The target was the ribonuclease P protein component from Trichlorobacter.

Target sequence: HTAVLSARAPYPKKNRLLRRSDYLRLSSAPAPFFRGRTFVLLVMENGLAVPRIGITVSRKVGNAVVRNRIKRLVRELFRHACASLPACDLHLIARRAAADDAGAALLRHELTTALQKIGSR

Starting minibinder sequence: QYDFSEEEIKIIISKLLELMEELADEFDEDDKPANRFEEVAYEVLEDPGDKEAFEEVVELLEEIFDFD

In silico complex, binder last:
């Protein structure tokens, strides 16, 4: 019984989705670039040649189907804007309001606008 | 696993607390993982050398959020 806990076998490493480099980038992140009804967006310089995006969804947003649908939508929008973006790391944190069809439509609008603003800088 | 200095840990935890405050409306007042996160995060700020507490913060974040 206690042998399992005493061995302190950690949960598998692949269950730890944030890596050391993610925490270091977060620690130097400026205030959120965008705070909307359906997401918060952080923008950080990355020193690379291309933009990147990380997507985080609160488990309160919905089940895995709902959360994956949001992730696919965000990736689609990022892909279409990618050529116009500077070399930065974007981190999107989706909010509960993004969960239903109306929220997804609002997210599409707000993120498209935010990406256009980042691209015009 | 994470080999952060105590100063790096303080900065990371402070930023995480700031972001959770930005997201406060996402969580009910009785949301146990979110409440535990805040409690442990403040414990880490008071003792950044407590690696077990920092590990618990990481585990709570993974319980609260679905990271890509």
């Amino acid at each position: 019984h206690t042998a399992v806990l005493s061995a302190r076998a950690p949960y598998p490493k692949k269950n730890r989705l944030l890596r050391r480099s993610d925490y270091l980038r977060l620690s130097s992140a400026p205030a959120p670039f965008f705070r909307g009804r359906t997401f918060v967006l952080l923008v950080m310089e990355n020193g690379l040649a291309v933009p990147r995006i990380g997507i985080t969804v609160s488990r309160k947003v919905g089940n895995a189907v709902v959360r994956n649908r949001i992730k696919r939508l965000v990736r689609e929008l990022f892909r279409h804007a990618c050529a116009s973006l500077p070399a930065c790391d974007l981190h999107l944190i989706a909010r509960r309001a993004a969960a239903d069809d109306a929220g997804a439509a609002l997210l599409r609008h707000e993120l498209t606008t935010a990406l256009q603003k980042i691209g015009s800088r | 696993q994470y080999d952060f200095s105590e100063e790096e840990i303080k900065i990371i935890i402070s930023k995480l607390l700031e972001l959770m405050e930005e997201l406060a409306d996402e969580f009910d007042e009785d949301d146990k993982p979110a409440n535990r996160f805040e409690e442990v995060a403040y414990e880490v700020l008071e003792d950044p050398g407590d690696k077990e507490a920092f590990e618990e913060v990481v585990e709570l974040l993974e319980e609260i959020f679905d990271f890509d």

All structures, and all judgments of whether an edit strengthened, weakened or preserved binding, were computed rather than measured.

## Round 1

Met20Leu and Glu26Asp were made in helix 1 of the starting binder, the first template. Met20 had no persistent target contact; Glu26 touched target Arg96 and formed a salt bridge with Arg95. No effect on affinity was expected, and the template was retained. Asp26 kept both partners, suggesting that a shorter acid sufficed. Leu20 stayed off the interface, and binder Asp28 gained a salt bridge to target Arg96.

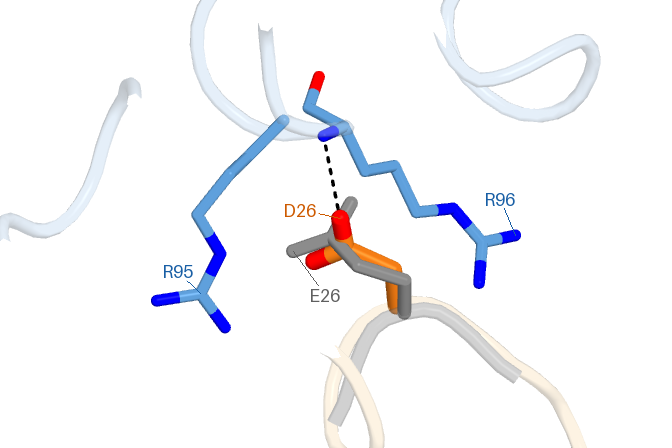
Glu26Asp, with the old side chain gray, the new one orange, and target Arg95 and Arg96 blue. Throughout, dashed lines are the polar contacts of just the one model drawn; a bond that most other predictions lack is treated as absent in the text.

## Round 2

Asp66Asn altered a binder strand residue that paired backbones with target Val57 and formed salt bridges with Arg67 and Lys71. Predicted affinity was classed as severely compromised. No reliable binding pose emerged. Asparagine is similar in size but neutral, so the charge was probably what mattered.

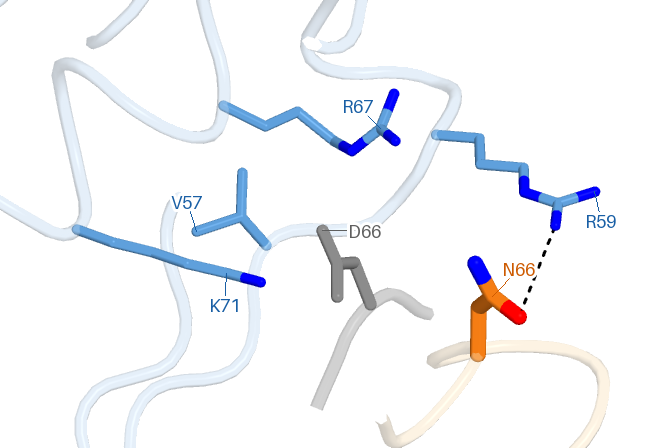
Asp66Asn beside target Val57, Arg59, Arg67 and Lys71.

## Round 3

Val58Ala trimmed a helix 3 residue that only grazed target Tyr23. The edit was predicted to render the binder less potent at binding than the template. Its placement became uncertain. So marginal a contact hardly explained the loss, although valine may have supported the binder's own fold.

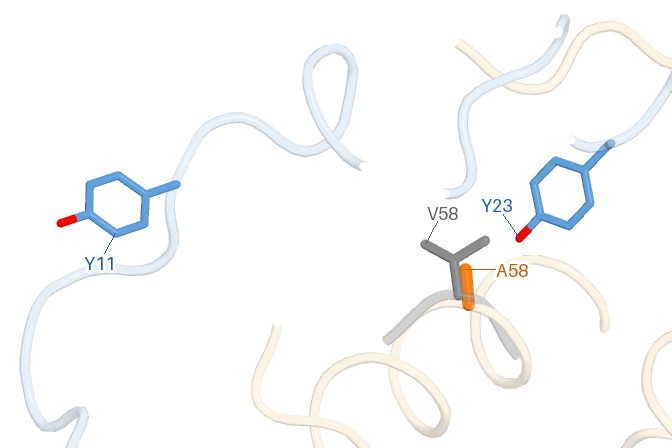
Val58Ala with target Tyr11 and Tyr23.

## Round 4

Tyr2Glu replaced a loop residue that lay against target Arg20 and Tyr23 and hydrogen-bonded to the Leu18 backbone. The expected effect on affinity was detrimental. The complex could not be modelled with confidence. Despite the nearby arginine, an acid apparently could not substitute for aromatic packing.

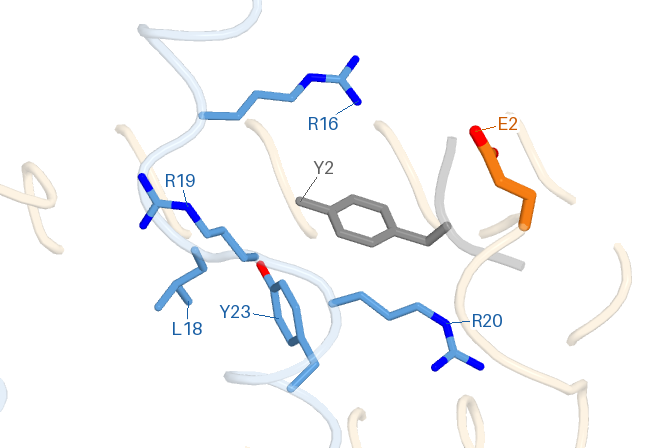
Tyr2Glu overlaid on the template pose, with target Leu18, Arg20 and Tyr23.

## Round 5

Glu22Asp, Glu62Arg and Phe65Leu were combined. In helix 1, Glu22 formed a salt bridge with target Arg35. Glu62 in helix 3 and Phe65 in the strand hydrogen-bonded through their backbones to target Arg59, and the ring rested on target Thr56 and Ser58. Computed affinity was heavily compromised, and no dependable pose was found. Charge reversal near a basic surface was one plausible cause, but no edit was isolated.

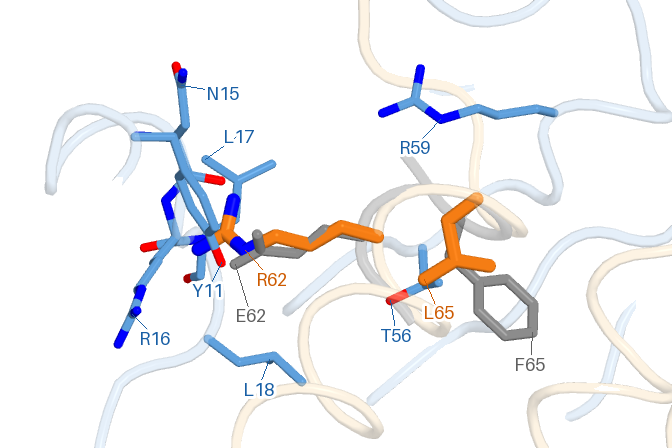
Phe65Leu and Glu62Arg overlaid on the template pose, with target Arg16, Thr56 and Arg59.

## Round 6

Glu26Leu removed the acid paired with target Arg95, and Phe65Asp removed the ring lying on target Thr56 and Ser58. The pair was predicted to make binding weaker than the template's. The binder shifted: Leu26 touched target Ser58 and Arg95, Asp65 had no lasting contact, and binder residues 62 to 64 lost their hydrogen bonds to target Arg59. Either edit could have loosened this region.

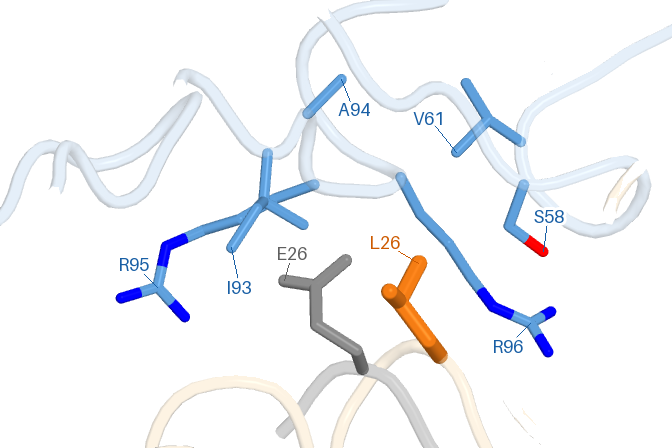
Glu26Leu among target Ser58, Ile93, Arg95 and Arg96.

## Round 7

Lys15Met and Leu23Trp in helix 1 accompanied Ile64Glu in helix 3. Lys15 touched target Leu26 and hydrogen-bonded to the Ala29 and Pro30 backbones; binder Leu23 met target Ile93, and binder Ile64 paired backbones with target Arg59. The expected effect on affinity was strongly detrimental. No trustworthy pose remained to distinguish among lost lysine hydrogen bonds, tryptophan crowding and a misplaced charge.

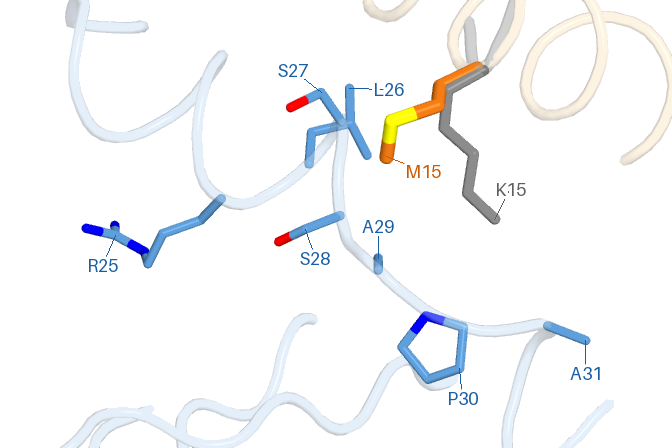
Lys15Met overlaid on the template pose, with target Leu26, Ala29 and Pro30.

## Round 8

Leu23His and Glu62Gln changed the leucine against target Ile93 and the glutamate whose backbone bonded to target Arg59. Predicted affinity was classed as greatly compromised. The binder could not be placed reliably. Added polarity at a hydrophobic contact, loss of negative charge, or both may have been responsible.

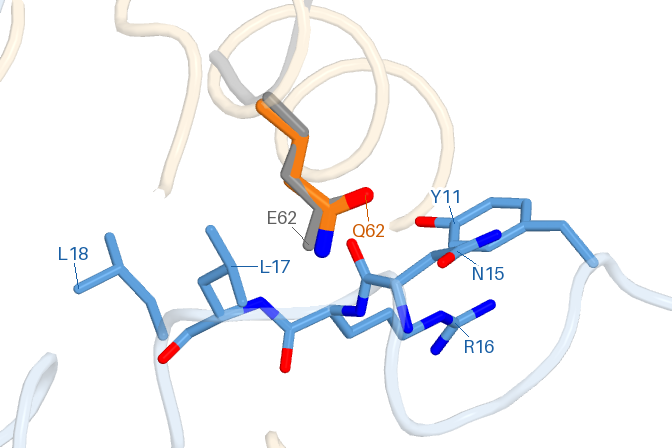
Glu62Gln overlaid on the template pose, with target Asn15, Arg16 and Leu17.

## Round 9

Glu59Ala removed a helix 3 acid with no stable target contact. The binder was predicted to be about as potent at binding as the template, which was kept. Ala59 likewise had no partner, suggesting that this charge contributed little.

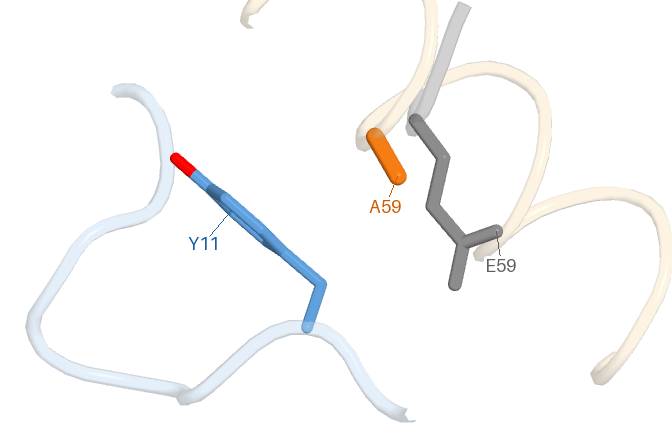
Glu59Ala with target Tyr11.

## Round 10

Glu8Leu, Leu23Gly and Phe67Tyr were made together. Binder Glu8 in helix 1 brushed target Arg20 and Leu24, binder Leu23 touched target Ile93, and the strand's Phe67 lay against target Leu17, Leu18 and Thr56. The computed effect on affinity was highly detrimental, with no credible pose. Glycine removes side-chain packing and tends to destabilize helices, making it a plausible but unproven cause.

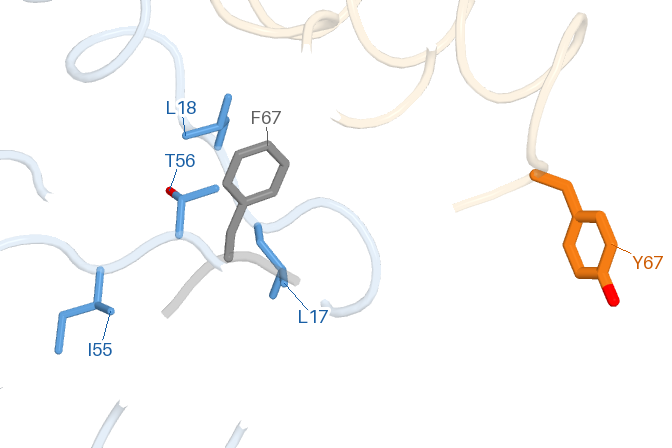
Phe67Tyr overlaid on the template pose, with target Leu17, Leu18 and Thr56.

## Round 11

Glu63Lys, Phe65Met and Asp68Gln altered the binder's C-terminal segment. The Glu63 backbone bonded to target Arg59, and Phe65 covered target Thr56 and Ser58. Asp68 paired backbones with target Ile55 and formed a salt bridge with Arg75. Modelled affinity was severely compromised, and the pose was unresolved. Losing acids beside a basic surface may have hurt, as may losing the ring.

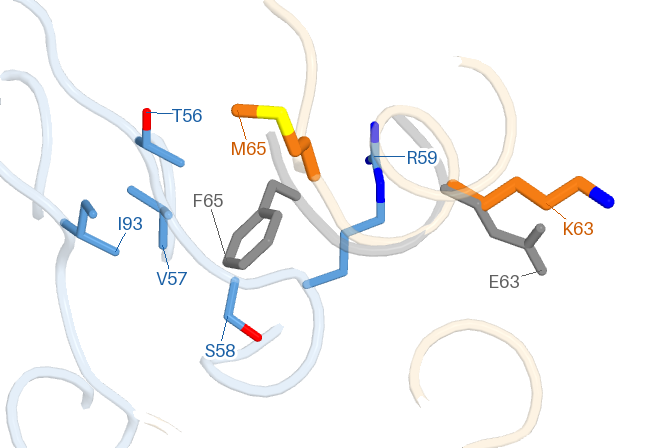
Phe65Met and Glu63Lys overlaid on the template pose, with target Thr56, Ser58 and Arg59.

## Round 12

Glu26Ala, Glu63Arg and Asp68Leu replaced acids that contacted target Arg95, Arg59 and Arg75, respectively. The edits were predicted to leave the binder far less potent at binding than the template. No convincing complex was obtained. As in round 11, a shift toward positive charge probably suited this arginine-rich site poorly.

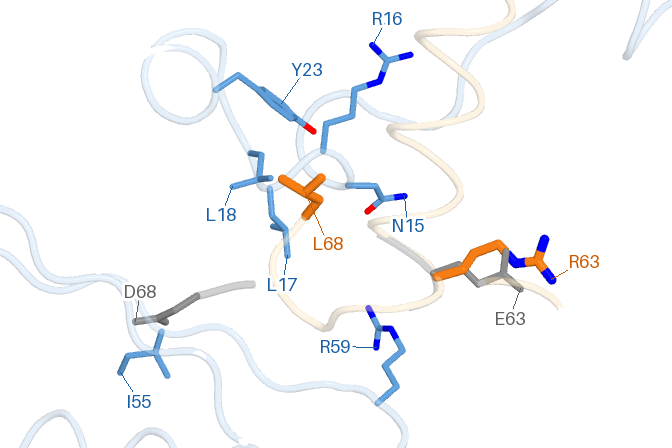
Asp68Leu and Glu63Arg overlaid on the template pose, with target Tyr23, Ile55 and Arg59.

## Round 13

Ile64Arg changed the helix 3 residue that shared a backbone hydrogen bond with target Arg59. The expected effect on affinity was sharply detrimental. The binder had no well-defined placement. Arginine could in principle make the same backbone bond, so repulsion near target Arg59 and Lys60, or lost packing within the binder, seemed likelier causes.

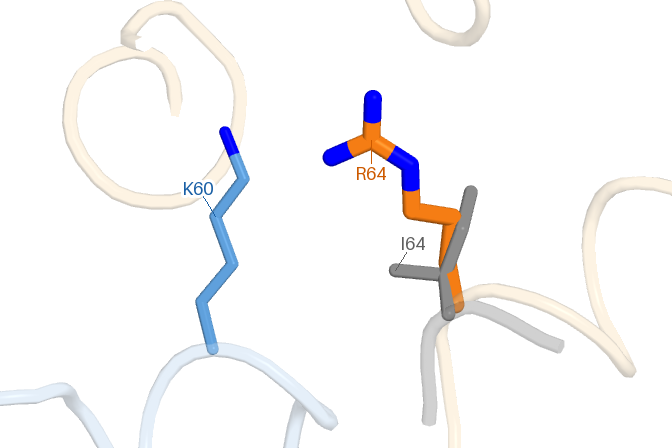
Ile64Arg with target Lys60.

## Round 14

Asp28Pro changed a loop residue that skimmed target Arg96, and Glu43Lys changed a helix 2 residue with no sustained target contact. Predicted affinity was classed as improved, and the variant became the template. Pro28 only grazed target Lys60, and Lys43 remained off the interface. Binder Phe4 gained contact with target Arg25, and binder Lys15 with target Ala31 and Phe33, while binder Glu26 lost its salt bridge to target Arg95. The edited residues' own contacts did not explain the gain. Proline may have stiffened the loop, but neither edit was tested alone.

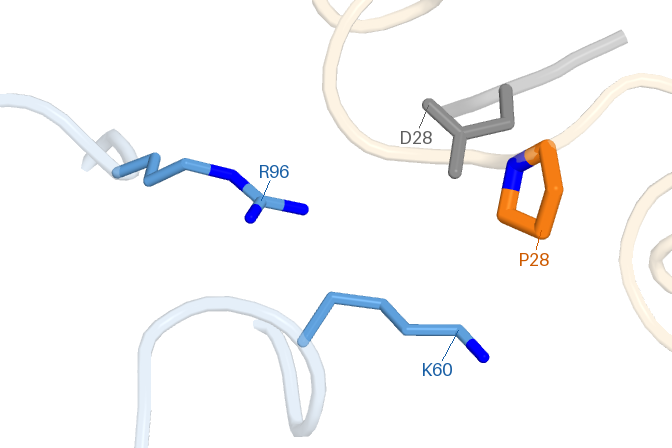
Asp28Pro with target Lys60 and Arg96.

## Round 15

Glu26Asp, Glu62Asp and Phe67Tyr were applied to the new template. There, Glu26 touched target Arg95 and Arg96, Glu62 formed a salt bridge with target Arg20, and Phe67 lay against target Arg20, Tyr23 and Thr56. The edits were predicted to render the binder more potent at binding, and all were carried forward. Asp26 restored the salt bridge to target Arg95, Asp62 and Tyr67 kept their predecessors' partners, and binder Leu16 reached target Ser27. The restored bridge may have helped, although credit could not be divided. Tyr67, also present in round 10, was evidently tolerated in this setting.

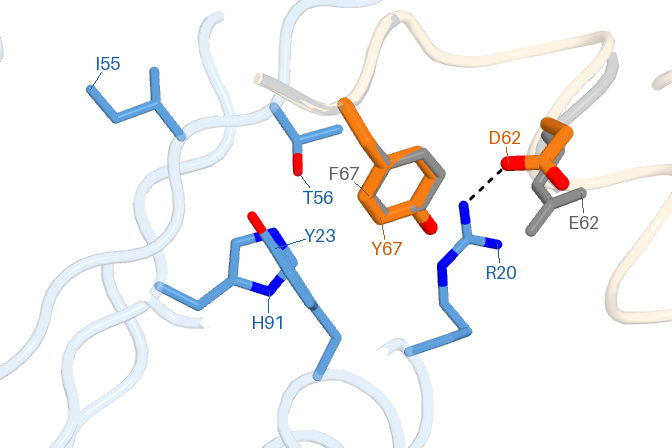
Phe67Tyr and Glu62Asp with target Arg20, Tyr23 and Thr56.

## Round 16

Leu23Val shortened a helix 1 residue that now rested against target Arg95. The computed effect on affinity was detrimental. Val23 kept that contact, but the binder shifted, its Tyr2 moving from target Ser21 and Leu24 to Leu18 and Tyr23. Leucine's reach and helix preference probably mattered, consistent with the losses in combinations containing tryptophan, histidine or glycine here.

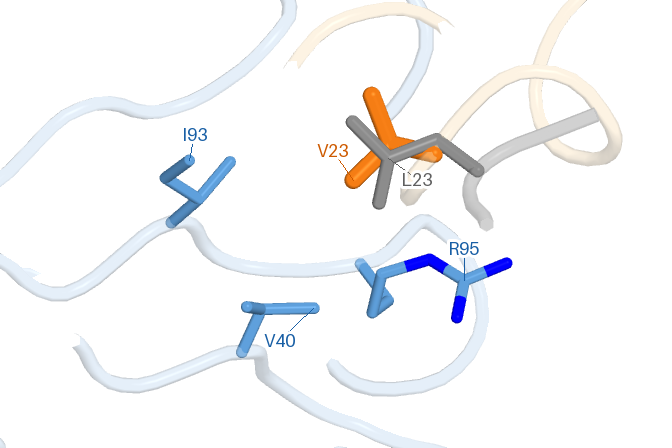
Leu23Val with target Val40, Ile93 and Arg95.

## Round 17

Tyr2Thr replaced the ring on target Ser21 and Leu24, and Leu16Ile altered the helix 1 residue touching target Ser27. Predicted affinity was classed as compromised. Ile16 preserved its contact, whereas Thr2 had no consistent partner. Loss of the ring was the likelier cause, in line with round 4, though isoleucine could have contributed.

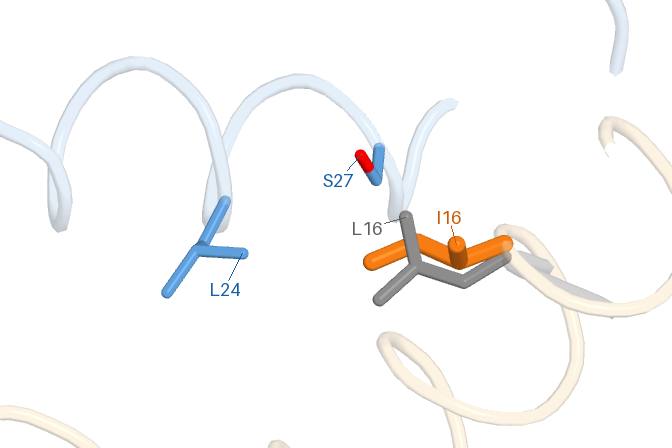
Leu16Ile with target Leu24 and Ser27.

## Round 18

Glu22Phe replaced the helix 1 acid that formed a salt bridge with target Arg35 and bonded through its backbone to target Arg95. The expected effect on affinity was beneficial, and the edit was kept. Phe22 lay against target Arg35, Gly36, Val40 and Arg95. Covering the valine and the nonpolar parts of the arginines apparently outweighed the lost polar contacts.

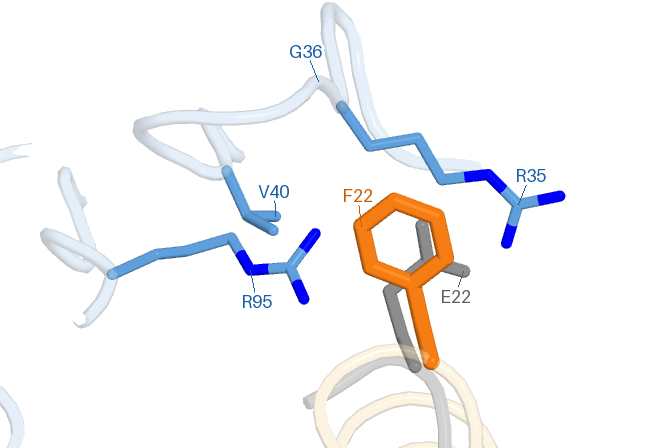
Glu22Phe with target Arg35, Gly36, Val40 and Arg95.

## Final design and target preferences

The best design carried Glu22Phe, Glu26Asp, Asp28Pro, Glu43Lys, Glu62Asp and Phe67Tyr. It was predicted to bind far better than the starting binder, with a confidently modelled interface.

Final sequence: QYDFSEEEIKIIISKLLELMEFLADDFPEDDKPANRFEEVAYKVLEDPGDKEAFEEVVELLDEIFDYD

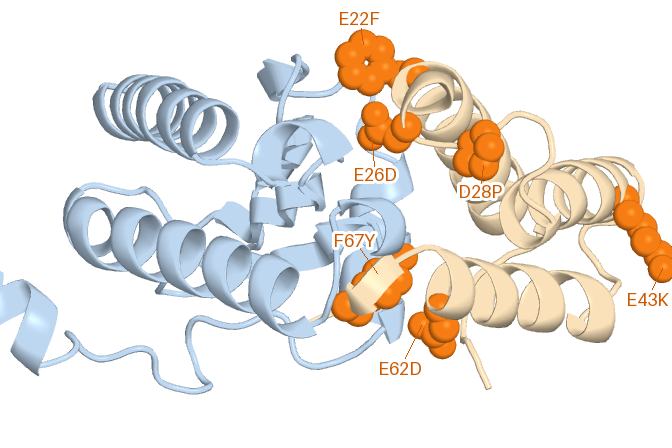
The final complex, with the target pale blue, the binder pale orange and side chains differing from the start as orange spheres.

The predictions favored an acidic binder C-terminus paired with the target strand around Ile55 and Val57. Binder Asp66, facing target Arg67 and Lys71, had the clearest need for negative charge. Binder Asp26, Asp62 and Asp68 added salt bridges to target Arg95, Arg20 and Arg75, respectively, although these positions were edited only in combinations. Binder Phe65 and Tyr67 supplied aromatic packing around target Thr56.

Elsewhere in the binder, the predictions favored an aromatic ring at position 2 against the target helix bearing Leu24, phenylalanine at 22 over target Val40, and leucine at 23. Binder Lys15, hydrogen-bonded to the target backbone, had less direct support. They disfavored neutralizing Asp66, placing arginine at 64, and shrinking Tyr2, Leu23 or Val58, as well as combinations that replaced Phe65 or removed acids at 62, 63 or 68. Not every acid was needed, however: Glu59 was dispensable, and at position 22 nonpolar packing was preferred to a salt bridge.